Interviewer: The target is a response regulator receiver domain-containing protein from Oceanospirillales: MTHLLLIDDDQDLRTMLSMLLNRENYQVTQVSGVDAGLQTLIKHNDIQLVITDIMMPDKTGVEGIPEILKKRPNIKILAISGGGRTLDKGFSLQSARLVGAHALLEKPFSKEQLLSTIKKLLNT

The starting antibody Fv, numbered sequentially along each chain, is: VH: QVQLQQPGAELVKPGTSMKLSCKASGYTFNGFSPHWVKQRPGQGLEWIGMIAGFLDLAKYNENFKSKATLTVDKSSSTAYMQFSSLTSEDSAVYYCVRRRKRSSSKGPYFYYWGQGTTLTVSS VL: DIVLTQSPASLAVSLGQRATISCRASESVYEDDENYFHWYQQKPGQPPKLLIFRGTYRASGIPVRFSGSGSRTDFTLTINPVEADDVATYYCHQNVSIPHTFGSGTKLEIK

Here is the predicted structure of the unmutated complex.
Amino acid sequence: MTHLLLIDDDQDLRTMLSMLLNRENYQVTQVSGVDAGLQTLIKHNDIQLVITDIMMPDKTGVEGIPEILKKRPNIKILAISGGGRTLDKGFSLQSARLVGAHALLEKPFSKEQLLSTIKKLLNT
Amino acid sequence: QVQLQQPGAELVKPGTSMKLSCKASGYTFNGFSPHWVKQRPGQGLEWIGMIAGFLDLAKYNENFKSKATLTVDKSSSTAYMQFSSLTSEDSAVYYCVRRRKRSSSKGPYFYYWGQGTTLTVSS
Amino acid sequence: DIVLTQSPASLAVSLGQRATISCRASESVYEDDENYFHWYQQKPGQPPKLLIFRGTYRASGIPVRFSGSGSRTDFTLTINPVEADDVATYYCHQNVSIPHTFGSGTKLEIK
């Protein structure tokens, strides 16, 4: 069972995404911030993919991605953007790519977009 | 500017099925997860569940999972709660509720409340 | 389910005095350096209104005479000084776990 790390400060969204991913036979560990995510990566060497929100208050995903890659250079990173009204889509993609994210999904995204993106990342 | 619009009252007979509506305006509905809360007269508040509109996925309080079904109509920006079979125990005020849009994790929780629908189930 | 026990059930306070409302959770509401705990005010015929979120932060537009304190299992809402507009029922709320739960409420009156 492929193990994913989900980093998002939105508890409601974490709960819903974890439920969806568990039904698709992924093991999901949830945390609310980057620092907890880094501690989790130390504890669990079987995590293959990190899904992280970009817009988080204490440490953003833009700040967190380099730290994750420093600890786990080969891990795959899917960045989630907050959406069009608060961020330019082009800016979010450019920022995520610059800091090392392997893929980006802009909210709102579909179940199919999420699952297909995860499958692509895990196969590369 | 963000509003959650609910009918003020609904009167229904026991044993019927019905749908309560919550129409959202002033934001992109698909980006937020509306919640539903029940309040019986003279009693406290009870969380029913939530739906992530863009995932079309709902999570329920166990006490309500056989009673209520949460759905979203994205084209009209309307959330619905449908009752399977109404009893007098379902008479209450029902609120739809959402978080303030998060651009900071320390933002308020359950900031926007609808005015509530008073549901009366009466023979 | 996490049970929130509010006390007192009702409280009468003179104008200008301090009101203190307690809420105790049956389990910690603290996770990842945050308390998932909130306070609401409800006046008759109106929906609840958010006062305090995450234990201690005032919502936008809430006067400084409302303050929240506490962590993990024990939380306090303080209203100082009490004004006539504060006559309402106050509820605590946790969202650290599903289902969300609320306290049974504290009715504040002016004596």

Designer: All structures and effects here are computational predictions, judged at the binding interface, rather than measurements.

Interviewer: Is VH L57Y/S104T beneficial, detrimental or neutral?

Designer: Detrimental, by prediction. In CDR-H2, VH L57 rests against the target's helical M16 and L20, while VH S104 in CDR-H3 only grazes target D9 and P57. Tyrosine may suit that greasy patch less than leucine, but the mutant cannot be placed reliably, so neither mutation can be singled out.

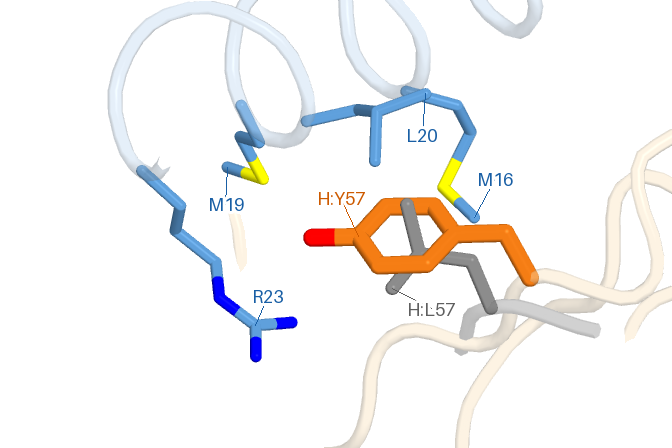
VH L57Y near target M16, M19, L20 and R23, with the old side chain gray, the new one orange and target residues blue. Dashes in these pictures mark polar contacts in a single prediction; the description keeps to bonds found in a majority of the models.

Interviewer: Does VH H35N with VL H100N give a tighter or looser binder than the parent?

Designer: Looser, in the model. VH H35 in CDR-H1 hydrogen-bonds to target D12, and VL H100 in CDR-L3 has no consistent contact. The shorter asparagine might not reach D12, though the mutant's position is too uncertain to tell.

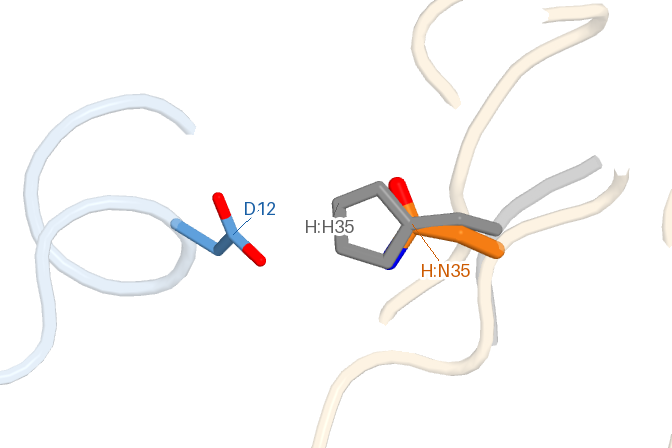
VH H35N beside target D12.

Interviewer: If I drop VH R99L/R102K, do I miss a better binder?

Designer: No, predicted binding declines. Both sit in CDR-H3, where VH R99 forms a salt bridge with target D10 and VH R102 brushes it. No dependable pose emerges, but leucine cannot pair with a carboxylate, which is a plausible cost.

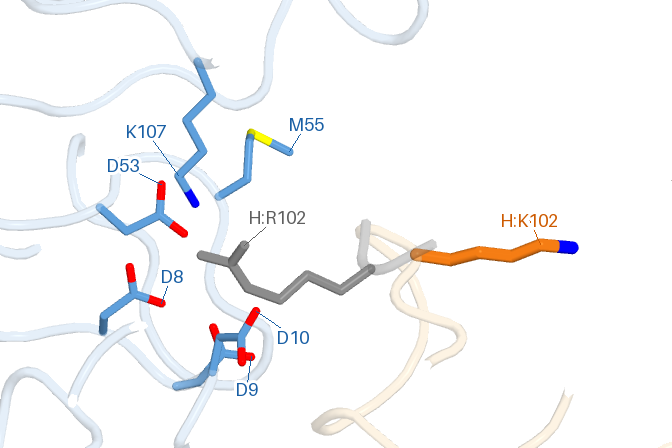
VH R102K, laid onto the parent's pose, near target D9, D10 and K107.

Interviewer: Is VH L55F/L57V/Y109M predicted to bind more strongly?

Designer: No, it appears weaker. The two CDR-H2 leucines cover target M16, L17 and L20, and VH Y109 in CDR-H3 hydrogen-bonds to target D12. The mutant reshapes both hydrophobic side chains and removes the hydroxyl. Any of these could matter, and its binding mode is unresolved.

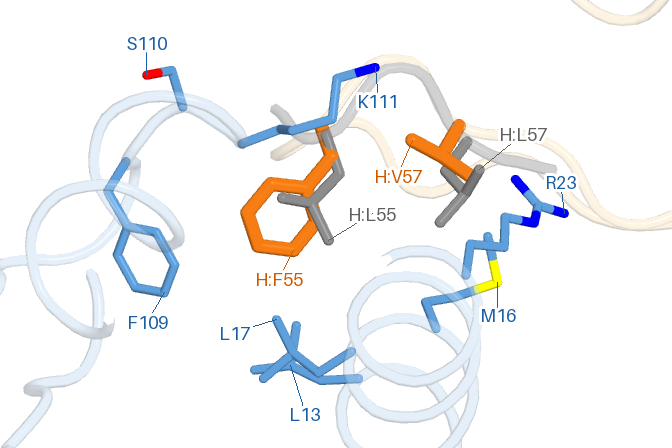
VH L55F/L57V near target L13, M16, L17 and F109.

Interviewer: Does VL E31F/H100Q make the association less stable?

Designer: No, it is computed to be more stable, and this becomes the parent. In CDR-L1, VL E31 skims target R14, and phenylalanine skims both R14 and Q30. VL Q100 gains a faint contact with target D12. Elsewhere, VH L55 meets target F109 and VH R99 leans on D10, while VL N95 loses its hydrogen bond to Q11. Removing a negative charge near an acidic surface may help, but these light contacts hardly explain the gain.

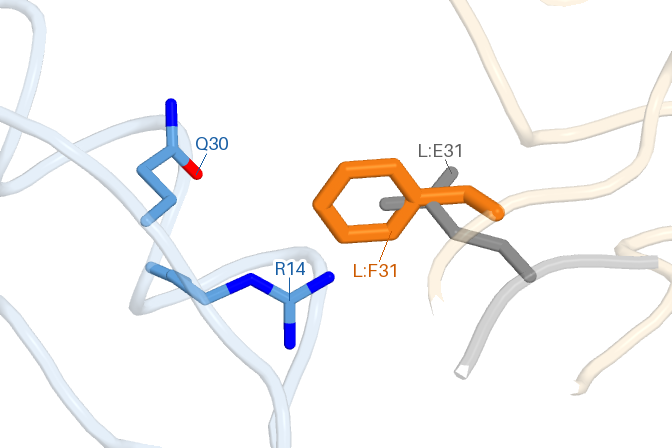
VL E31F beside target R14 and Q30.

Interviewer: Would VH N30P/F54S be preferred over that parent?

Designer: No, the parent is predicted to bind better. VH N30 in CDR-H1 lies against target P108, and VH F54 in CDR-H2 against L13, P108 and F109. Losing the ring may leave that hydrophobic patch uncovered, but proline also constrains its loop, and the mutant's pose is unreliable.

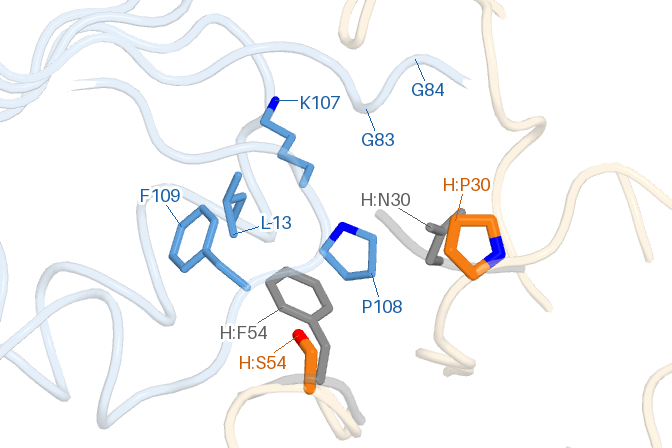
VH N30P/F54S near target L13, P108 and F109.

Interviewer: Which label fits VH A58F with VL D32H: beneficial, detrimental or neutral?

Designer: Strongly detrimental, as predicted. VL D32 in CDR-L1 hydrogen-bonds to target S32, backbone included, while VH A58 in CDR-H2 just reaches target M16 and M19. Histidine may spoil those bonds, or phenylalanine may crowd the helix. Without a trustworthy pose, both remain guesses.

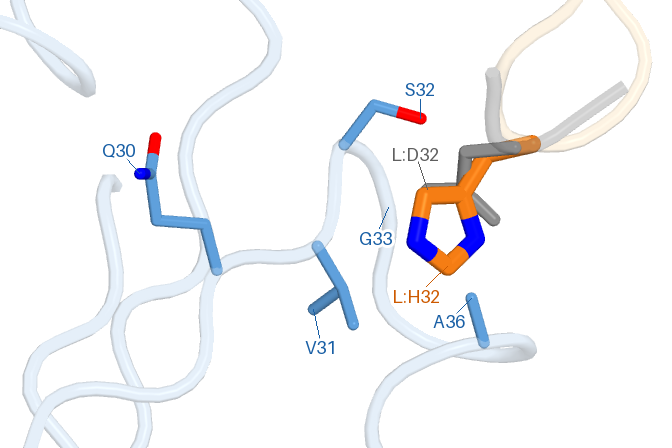
VL D32H near target V31, S32 and G33.

Interviewer: Is VH G31A/S33I/F54S tighter or looser than the parent?

Designer: Much tighter by prediction, so it is the new parent. In CDR-H1, VH S33 hardly reaches target D12, whereas isoleucine nestles against D12 and L13. VH A31 adds a light touch on target P108. VH S54 trades the ring's packing for a hydrogen bond to the backbone of target F109. The VL V96 backbone bonds to target Q11, and VH R99 loses its packing on D10.

F54S also appears in the weaker N30P mutant, so its effect seems to depend on its company. Perhaps isoleucine takes over covering L13, leaving serine free to make a polar contact.

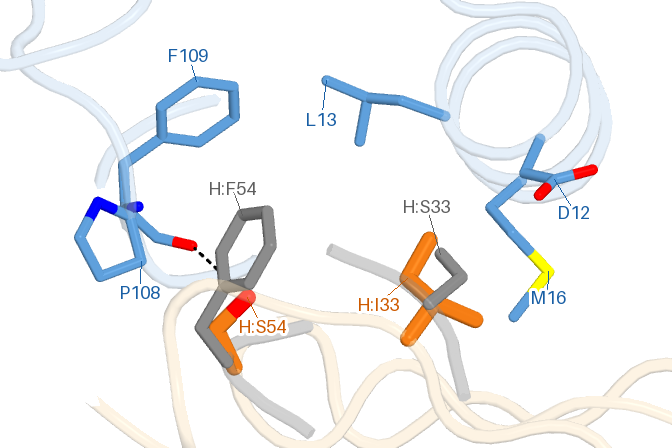
VH S33I/F54S near target D12, L13, P108 and F109.

Interviewer: Would dropping VH S105G with VL V96H mean missing a better binder?

Designer: Yes, it is predicted to bind better and becomes the parent. VH 105 in CDR-H3 bonds to target D9, and VL 96 in CDR-L3 to target Q11. Both use their backbones, before and after, which may be why the side chains can change. The contacts do not explain the improvement.

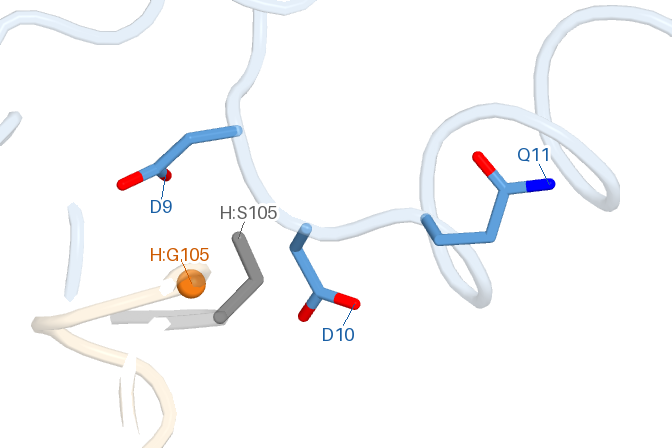
VH S105G near target D9, D10 and Q11.

Interviewer: Is VH N30G/I33L with VL Y36S expected to bind more strongly?

Designer: No, it appears weaker. VH L33 keeps target D12 but loses L13, suggesting that isoleucine's shape fits better. In CDR-L1, VL S36 replaces tyrosine's packing on target Q11 with a hydrogen bond. VH 30 grazes target P108 either way. VH A52 also leaves target M16, and VH R102 leaves K107. Thinner packing is a likely cause, though no mutation is isolated.

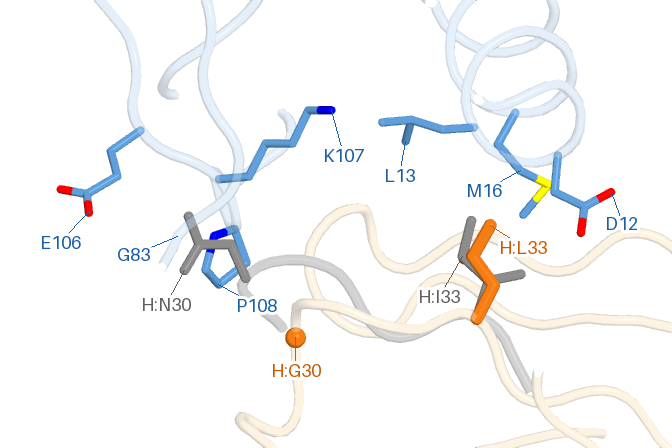
VH N30G/I33L near target D12, L13, M16 and P108.

Interviewer: Does VH R99K with VL I98P destabilize the association?

Designer: No, predicted stability is about the same, and the parent stays. Lysine forms salt bridges with target D10 and D12, where arginine bridges only D10. VL P98 in CDR-L3 newly rests on target T15. But the pose shifts: VH Y109 loses its hydrogen bond to D12, VH R102 leaves target K107, and VH D56 approaches the like-charged target E112. Gains and losses seem to cancel.

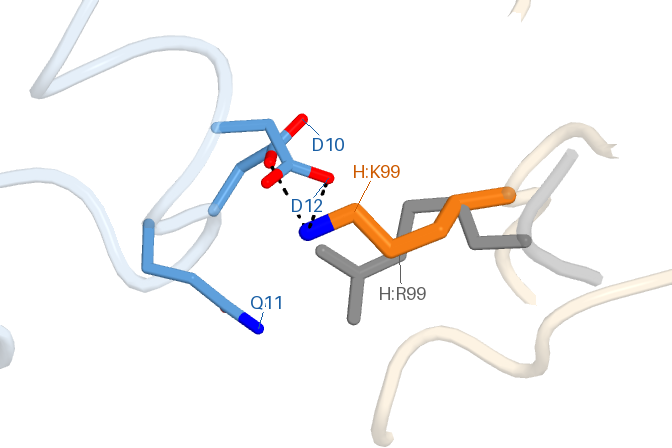
VH R99K beside target D10, Q11 and D12.

Interviewer: Would VH N30P/R99K with VL D33T be preferred over the parent?

Designer: No, neither is predicted to bind better. Lysine again bridges target D10 and D12, VH P30 sits more fully on target P108, and VL T33 in CDR-L1 newly brushes target S32. VH F32 gains target L13, K107 and P108, while VH M50 loses T15 and VH R102 loses K107. The added contacts bring no net advantage.

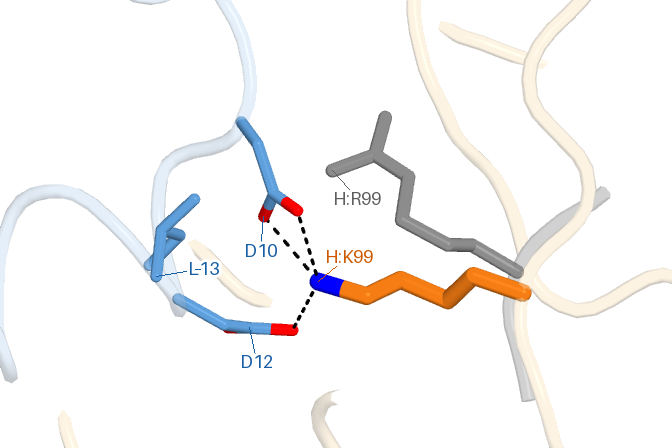
VH R99K near target D10, D12 and L13, with the parent laid onto the new pose.

Interviewer: Is VH K101L with VL E34I beneficial, detrimental or neutral?

Designer: Detrimental, the model suggests. Neither original residue, in CDR-H3 and CDR-L1 respectively, holds a steady contact, and afterward only VL I34 grazes target S32. VH S104 and K106 gain packing on target P57 and D9, while VH R102 again leaves K107. That loss also occurs in neutral mutants, so the contacts offer no clear explanation.

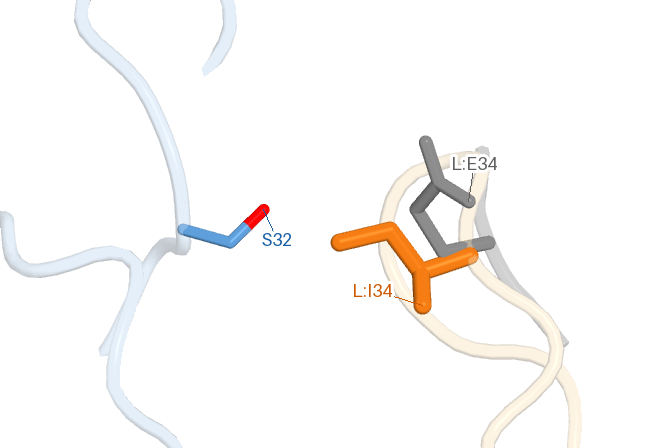
VL E34I beside target S32.

Interviewer: Is VH G53P/K106S/Y109M tighter or looser?

Designer: Neither; predicted affinity roughly matches the parent's. VH 53 in CDR-H2 stays out of contact. In CDR-H3, VH S106 gives up lysine's salt bridge to target D58, and VH M109 gives up tyrosine's hydrogen bond and packing with target D12. VH R99 gains a salt bridge to D12, which may compensate. Those two lost interactions look dispensable in this setting.

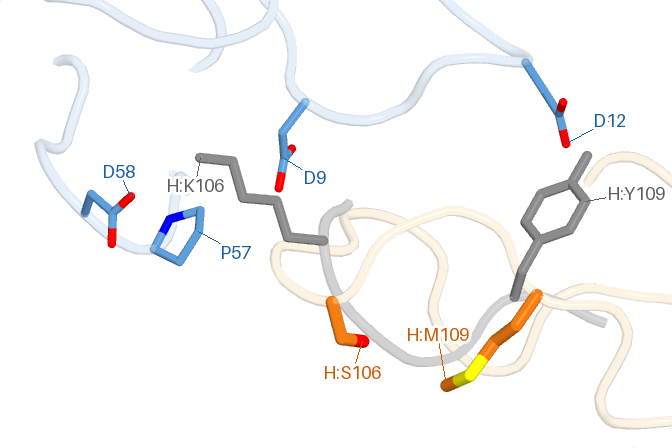
VH K106S/Y109M near target D9, D12, P57 and D58.

Interviewer: If I drop VH N30P/R99K on its own, do I miss a better binder?

Designer: No, binding is predicted to decline. Lysine now bridges only target D10, as arginine does. Proline merely skims target K89, K107 and P108, and VH R102 leaves K107. The same pair with VL D33T matches the parent, so that mutation appears to offset a cost, perhaps indirectly, since its own contact is slight.

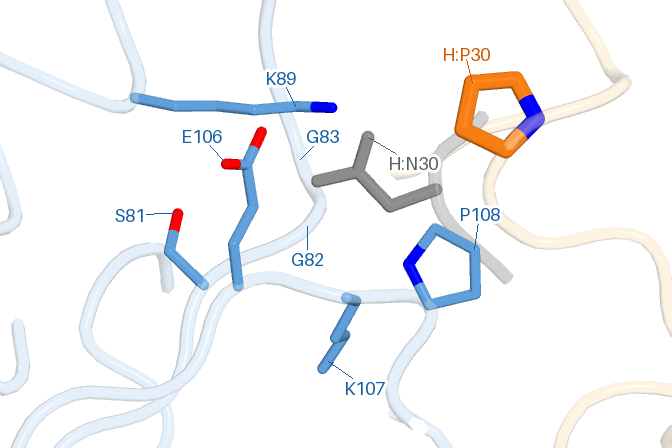
VH N30P near target K89, K107 and P108.

Interviewer: Which design comes out best overall?

Designer: The one carrying VH G31A/S33I/F54S/S105G and VL E31F/V96H/H100Q. It is predicted to bind far better than the start, with a confidently modelled interface: VH: QVQLQQPGAELVKPGTSMKLSCKASGYTFNAFIPHWVKQRPGQGLEWIGMIAGSLDLAKYNENFKSKATLTVDKSSSTAYMQFSSLTSEDSAVYYCVRRRKRSSGKGPYFYYWGQGTTLTVSS VL: DIVLTQSPASLAVSLGQRATISCRASESVYFDDENYFHWYQQKPGQPPKLLIFRGTYRASGIPVRFSGSGSRTDFTLTINPVEADDVATYYCHQNHSIPQTFGSGTKLEIK

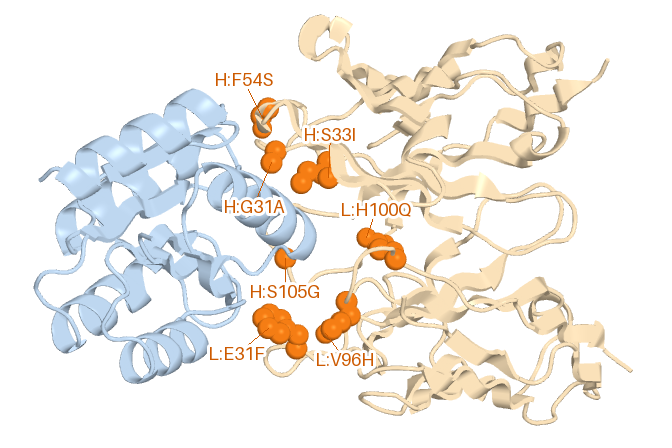
The final complex, with the target pale blue, the binder pale orange and side chains that differ from the start as orange spheres.

Interviewer: What does this target want from a binder?

Designer: The predictions favor hydrophobic cover for the target helix spanning L13 to L20, supplied by VH I33, M50, A52, L55 and L57, with VH S54 bonding to the nearby F109 backbone. The acidic stretch suits positive charges and hydrogen-bond donors: VH R99 and R102 at target D10, VH H35 at D12, and the VH G105 backbone at D9. VH K106 and Y109 add contacts that seem more negotiable.

On the light chain, the predictions favor VL F31 against target V31, VL D32 bonding to S32, and VL Y36 and the VL H96 backbone holding Q11.

They argue against removing the charge at VH 99, replacing VH H35 or VL D32, reshaping VH I33 or the CDR-H2 leucines, and adding bulk at VH 58. Each of those changes comes with other mutations, so these cautions are inferences.